# A nanobody against an actinomycete cupin protein

The target is an (S)-ureidoglycine aminohydrolase cupin domain-containing protein from Actinomycetes.

Target sequence: MSELAAGQGVDASDVALQHTAVEDWQRVTGDPTTASAPLGSLGELEIGLWEMSGGTMRDVEADEFFVVLTGAGVIDFDDPGLPPLQIGPGSVVRLADGMHTTWTITDGPLRKLYLT

Starting nanobody, numbered sequentially: QVQLQESGGGLVQPGGSLTLSCAASGYTSGIAPTGWFRQAPGKENEGVAAITYSGDSITYADSVKGRFTISRDNAKDTVYLRMNSLKPEDTAIYYCASPVPGRRRYTYEYYWGQGTQVTVSS

Computed backbone of the complex, before any changes:
Amino acid sequence: MSELAAGQGVDASDVALQHTAVEDWQRVTGDPTTASAPLGSLGELEIGLWEMSGGTMRDVEADEFFVVLTGAGVIDFDDPGLPPLQIGPGSVVRLADGMHTTWTITDGPLRKLYLT
Amino acid sequence: QVQLQESGGGLVQPGGSLTLSCAASGYTSGIAPTGWFRQAPGKENEGVAAITYSGDSITYADSVKGRFTISRDNAKDTVYLRMNSLKPEDTAIYYCASPVPGRRRYTYEYYWGQGTQVTVSS
């Protein structure tokens, strides 16, 4: 998938993504896979797609907004002051650089569009 | 810069015990040791144990379950691996690691220590 030029568009749900198994340190339960692809840049922001199959993985996050396009799940935060966050299509979420998270995808795959 | 320092390795008889430590120092937002890996001679790296930053989720390799215990002390930025009932097959260089976001989203780099040798003599 080439990055979008001005005037081009794509249906984000139709973009083919190549999944790979998560890293050993990311795996919690099941055999989740992830995929990502940049769609382009706007100024300093990278805009792209990320997708996770069913299962549970842990991650270290970057400074980011995202919107869920398809799928559903829960984000748990290692910070004890943050309650678990239920997500599904239309959820808009803010992540900060360095957050430690655990993603459980219950209606998978979950695909999100991110800006970072 | 971030540094990871492993310690506590050594030579031990089968059935013995060792406790490994991994301390992080330097600055990097969100960096904390999260796990232990090992590499035996002629083998690929193997994940041994992982722990979340909060300490509330822990994973072990099947080969070490019931014998090894991972824990952490976030006030000291240190992760520990208590190893009991050691076997010759546990002989390896043990590394702690801290994955960090890379330059591009959903790429990762690892900060690694020098490793600490554990040798279980038969």

All structures and binding outcomes described here come from computation, not measurement.

## Thr52His and Tyr106Phe

Histidine in place of the nanobody's Thr52 (CDR2), with phenylalanine in place of Tyr106 (CDR3), is predicted to weaken binding. Neither this variant nor its parent, the starting nanobody, can be placed reliably on the target, so contacts offer no explanation.

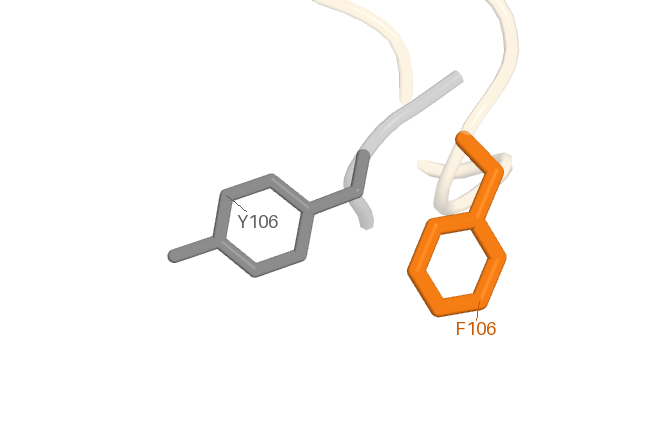
Phenylalanine (orange) in place of Tyr106 (gray), with the parent overlaid on the new pose and no target residue (otherwise blue) within view. Each close-up shows one of several predicted models, with close polar atoms joined by dashes; only those that persist from model to model count as bonds in the text.

## Tyr108Phe

Predicted affinity is lower with phenylalanine in place of Tyr108 in CDR3. The ring loses only its hydroxyl, whose role is unclear while the binding mode remains uncertain.

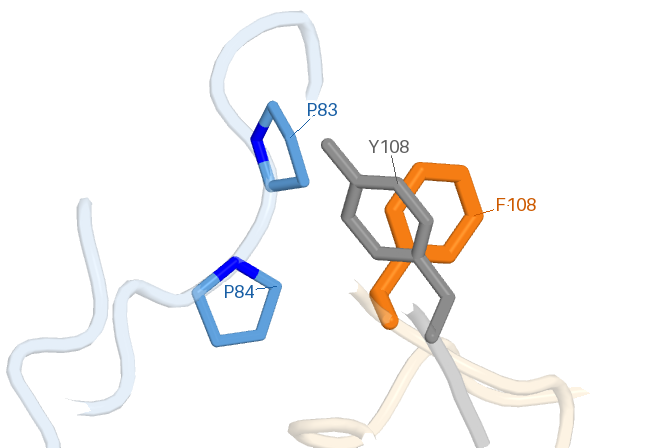
Phenylalanine in place of Tyr108, parent overlaid, with target Pro83 and Pro84.

## Arg105Gly and Tyr106Phe

Glycine in place of Arg105, with phenylalanine in place of Tyr106, is disfavored by the calculation. CDR3 sheds a charge and a hydroxyl and gains flexibility, without finding a definite site.

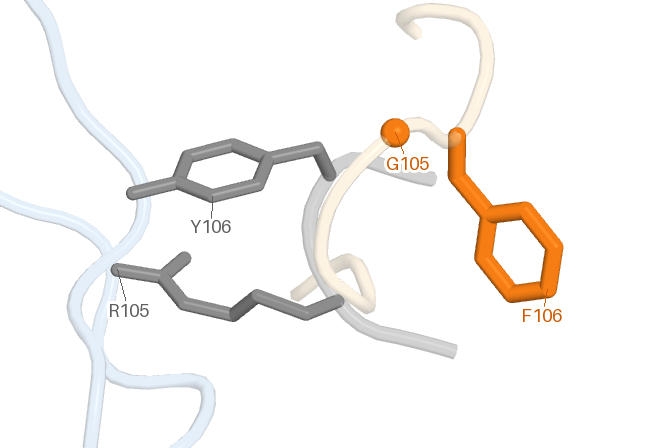
Glycine and phenylalanine at 105 and 106, parent overlaid, with no target residue nearby.

## Pro99Leu, Arg105Val and Tyr106Trp

With leucine in place of Pro99, valine in place of Arg105 and tryptophan in place of Tyr106, computed binding goes down. This more hydrophobic CDR3 still yields no dependable complex.

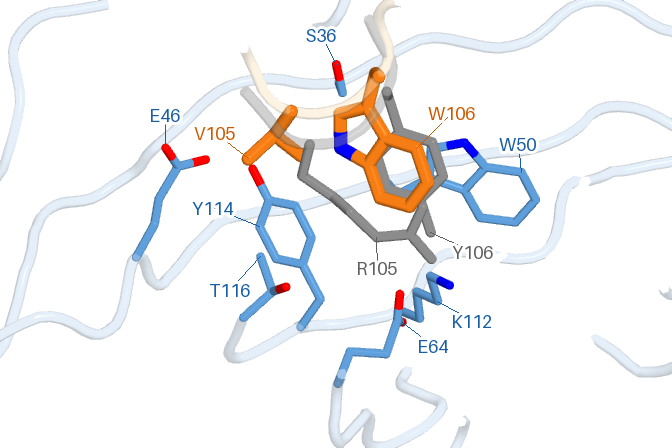
Valine and tryptophan at 105 and 106, with target Ser36, Glu46, Trp50 and Tyr114.

## Thr34Tyr, Thr59Ser and Tyr108Asp

Tyrosine in place of Thr34, serine in place of Thr59 and aspartate in place of Tyr108 are together expected to reduce affinity. All three loops change, yet the nanobody's placement stays unresolved.

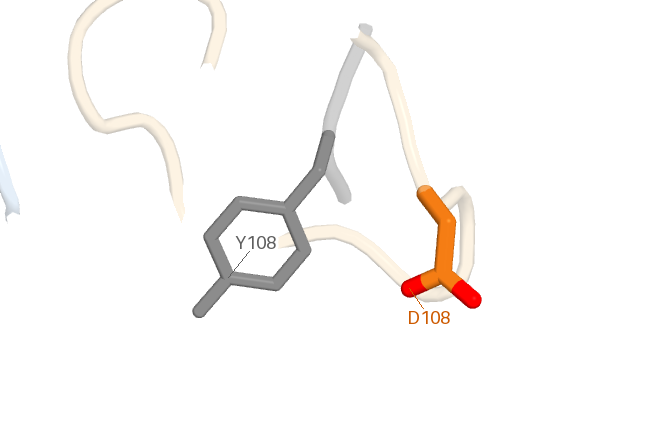
Aspartate in place of Tyr108, parent overlaid, with no target residue nearby.

## Pro99Ile, Arg105Pro and Tyr108Phe

With isoleucine in place of Pro99, proline in place of Arg105 and phenylalanine in place of Tyr108, predicted affinity is far higher. This CDR3 variant becomes the parent.

A well-defined complex emerges. Pro105 rests against target Glu46 and Thr116, while Phe108 lies against target Trp25, which Ile99 grazes. Proline may stiffen the loop in a shape that presents these nonpolar groups. Phe108 alone is disfavored, so the gain appears to need at least one of its companions.

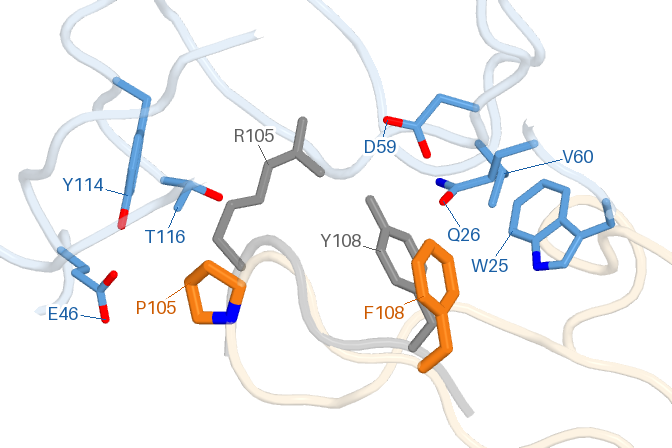
Proline and phenylalanine at 105 and 108, with target Trp25, Glu46, Val60 and Thr116.

## Asp56Gly and Pro105Ala

Computed binding goes down sharply with glycine in place of Asp56 (CDR2) and alanine in place of Pro105. The parent's Asp56 forms a salt bridge with target Arg58, and its Pro105 meets target Glu46 and Thr116; the variant has no reliable placement. Lost charge pairing, looser loops or both may be responsible.

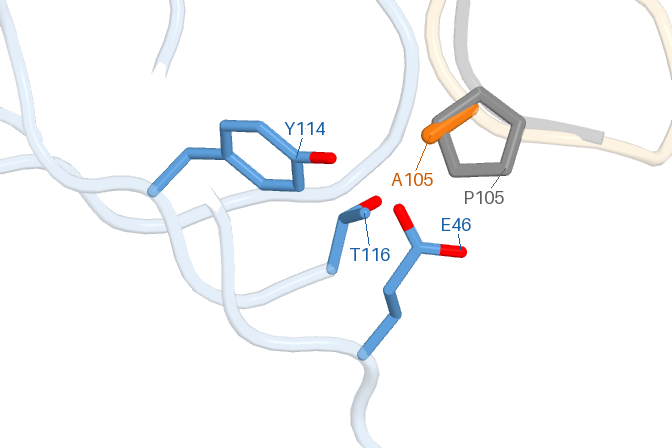
Alanine in place of Pro105, with target Glu46, Tyr114 and Thr116.

## Pro101Arg

Arginine in place of Pro101 in CDR3 is expected to enhance affinity, and is carried forward. Proline touches only target Val60. Arginine keeps that contact, hydrogen-bonds to the same residue's backbone, lies along target Glu61 and Ala62, and forms a salt bridge with target Asp59. A long, positive side chain plausibly suits this acidic stretch.

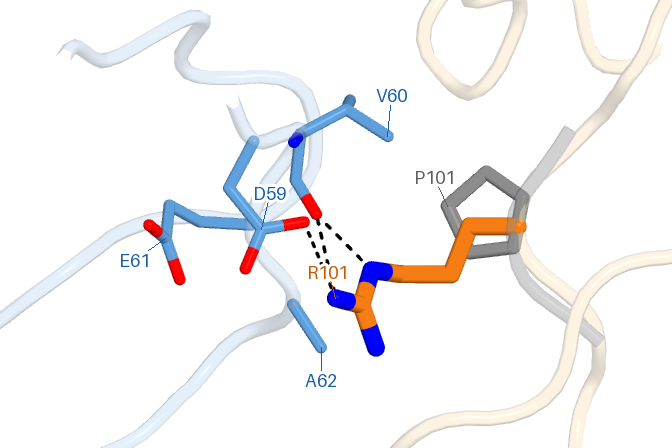
Arginine in place of Pro101, with target Asp59, Val60, Glu61 and Ala62.

## Pro33Glu and Ser54Asn

The calculation favors glutamate in place of Pro33 (CDR1) together with asparagine in place of Ser54 (CDR2), making this the new parent. Glutamate lies against target Trp25, as proline does. Where serine scarcely reaches target Asp78, the longer asparagine settles against it and donates a hydrogen bond. That bond may contribute, though neither replacement is tested alone.

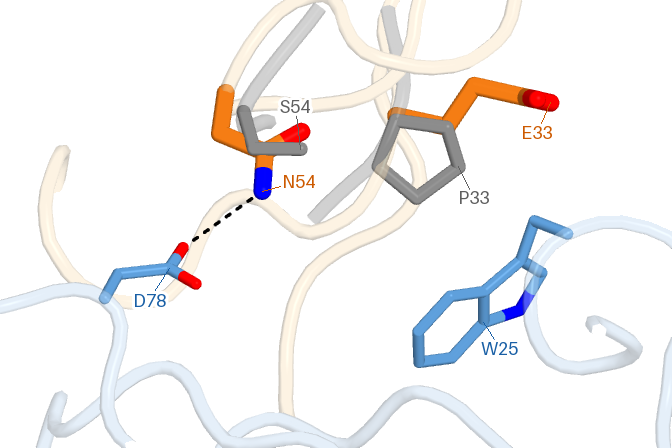
Glutamate and asparagine at 33 and 54, with target Trp25 and Asp78.

## Tyr27Phe, Asn54Ser and Asp56Glu

Phenylalanine in place of Tyr27 (CDR1), serine in place of Asn54 and glutamate in place of Asp56 are predicted to weaken binding. Each loses a polar link to the target: respectively, the hydrogen bonds to Asp97 and Asp78 and the salt bridge to Arg58. Together these losses probably outweigh the ring contact that Phe27 preserves.

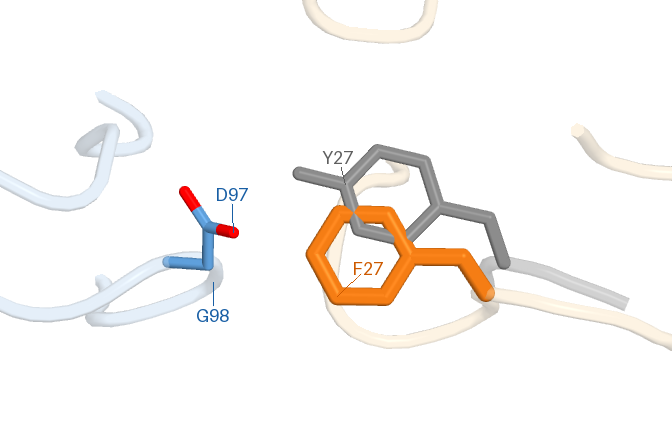
Phenylalanine in place of Tyr27, with target Asp97 and Gly98.

## Tyr27Asp and Tyr53Pro

Predicted affinity is far lower with aspartate in place of Tyr27 and proline in place of Tyr53 (CDR2). Target Asp97 now faces a like charge instead of a hydrogen-bond donor, suggesting repulsion. Proline retains tyrosine's contact with target His100, but its neighbors Thr52 and Asn54 lose packing, perhaps because the loop is distorted.

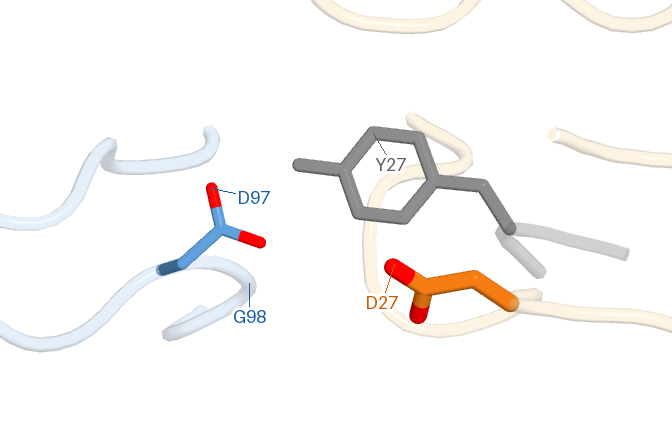
Aspartate in place of Tyr27, with target Asp97 and Gly98.

## Ala32Pro

Proline in place of Ala32 in CDR1 is strongly disfavored by the calculation. It keeps alanine's contact with target Trp25 and adds target Val60, but the adjacent nanobody residue, Ile31, loses its backbone hydrogen bond to target His100. Proline's restricted geometry may misalign the loop.

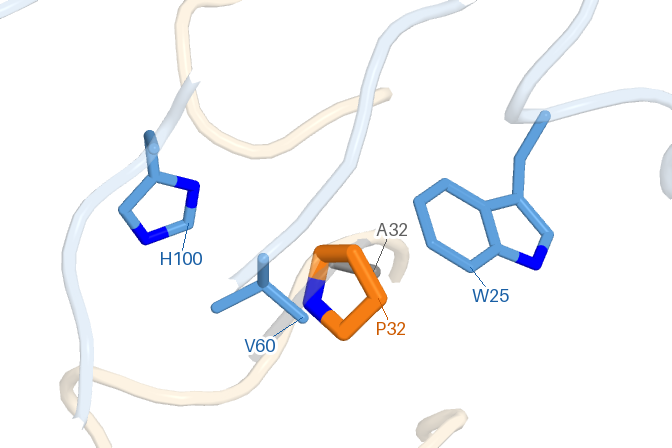
Proline in place of Ala32, with target Trp25, Val60 and His100.

## Gly30Asp, Asp56Asn and Ser57Arg

With aspartate in place of Gly30 (CDR1), asparagine in place of Asp56 and arginine in place of Ser57 (both CDR2), computed binding goes down. Two marginal contacts become potentially repulsive: Asp30 approaches target Asp97, and Arg57 presses against target Arg58. Position 56 also trades its salt bridge to that target arginine for a hydrogen bond.

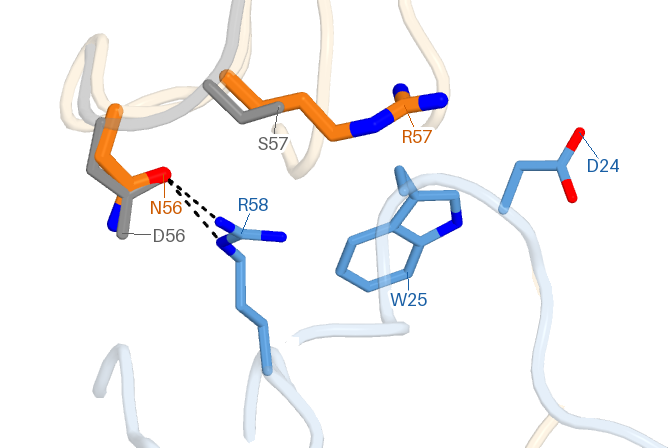
Asparagine and arginine at 56 and 57, with target Asp24, Trp25 and Arg58.

## Ile31Val and Tyr106Asp

Valine in place of Ile31 and aspartate in place of Tyr106 leave predicted affinity about the same, and the parent stays. Tyrosine lies across target Ser36, Trp50 and Tyr114 and hydrogen-bonds to target Lys112; aspartate instead hydrogen-bonds to target Thr34 and Trp50. Position 31 loses its backbone bond, while the nanobody's Arg101 gains a salt bridge to target Glu61. Gains and losses may cancel.

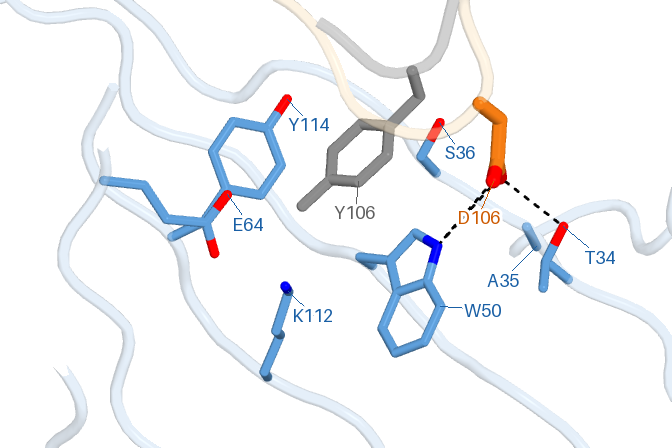
Aspartate in place of Tyr106, with target Thr34, Ser36, Trp50, Lys112 and Tyr114.

## Tyr53Arg, Asp56Glu and Phe108Asn

Arginine in place of Tyr53, glutamate in place of Asp56 and asparagine in place of Phe108 are expected to reduce affinity greatly. Position 53 still meets target His100, and here glutamate preserves the salt bridge to target Arg58. Small, polar asparagine, however, loses phenylalanine's packing against target Trp25 and Val60, and the nanobody's Asn54 parts from target Asp78. Both losses could matter.

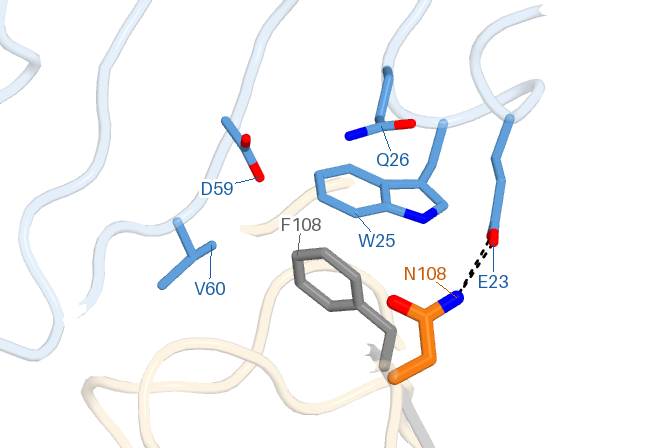
Asparagine in place of Phe108, with target Glu23, Trp25 and Val60.

## Tyr27Phe and Thr52Ile

Computed binding is essentially unchanged with phenylalanine in place of Tyr27 and isoleucine in place of Thr52, so neither is kept. Position 27 loses its hydrogen bond to target Asp97, but the nanobody's Ser29 supplies one. Isoleucine keeps threonine's contact with target Arg58 and reaches target Trp25, while its neighbor Asn54 shifts from target Asp78 to target Arg58 and Asp59. These exchanges seem to balance.

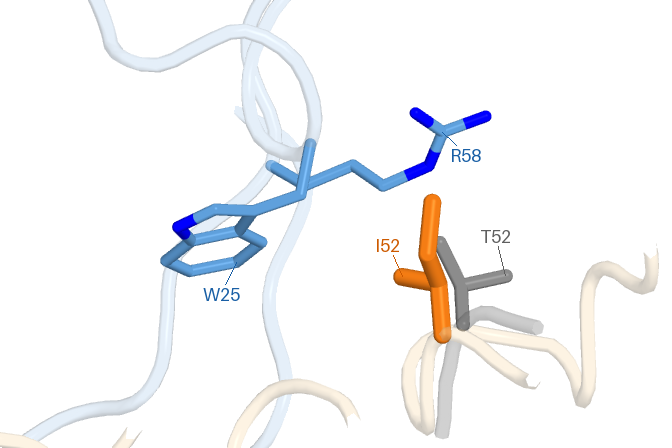
Isoleucine in place of Thr52, with target Trp25 and Arg58.

## Arg101Ser

Serine in place of Arg101 is predicted to weaken binding. Serine still touches target Val60 but makes no hydrogen bond to its backbone, and the nanobody's Phe108 loses contact with that valine. Arginine shows no salt bridge in this parent, so its value may lie in reach and hydrogen bonding as much as charge.

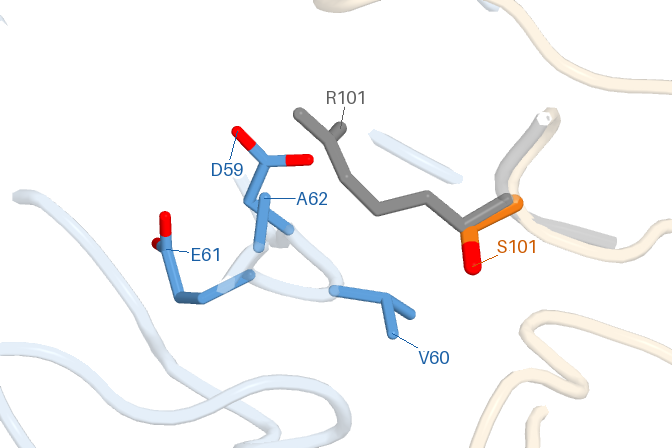
Serine in place of Arg101, with target Asp59, Val60, Glu61 and Ala62.

## What the target asks of a binder

The best design, with far higher predicted affinity than the start, carries Glu33, Asn54, Ile99, Arg101, Pro105 and Phe108.

Final sequence: QVQLQESGGGLVQPGGSLTLSCAASGYTSGIAETGWFRQAPGKENEGVAAITYNGDSITYADSVKGRFTISRDNAKDTVYLRMNSLKPEDTAIYYCASIVRGRRPYTFEYYWGQGTQVTVSS

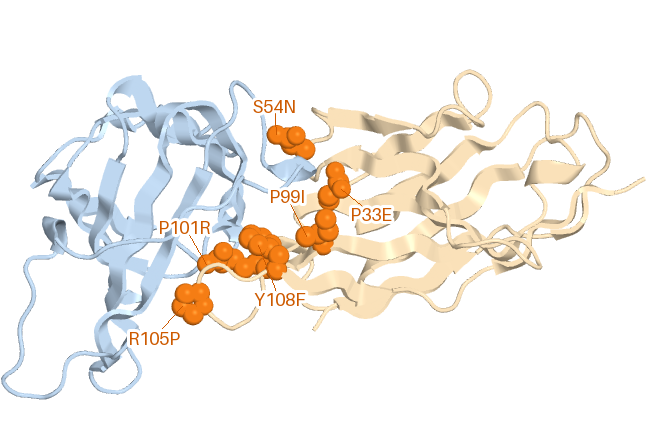
The final complex, target pale blue and nanobody pale orange, with replaced side chains as orange spheres.

The predictions favor covering target Trp25 and Val60, using the nanobody's aromatic Phe108 alongside Ala32, Glu33 and Ile99, and setting Pro105 against target Glu46 and Thr116. Around this packing they favor complementary polar groups: Arg101 toward the target's Val60 backbone, Asp56 opposite target Arg58, and hydrogen-bond donors such as Tyr27 and Asn54 facing target Asp97 and Asp78. Position 106 appears to accept either aromatic packing or hydrogen bonding near target Trp50.

Single replacements argue against proline at 32 and serine at 101. Less directly, combined replacements disfavor acidic groups near target Asp97, a basic group beside target Arg58, a small polar residue at 108, and removing Asp56 and Pro105 together.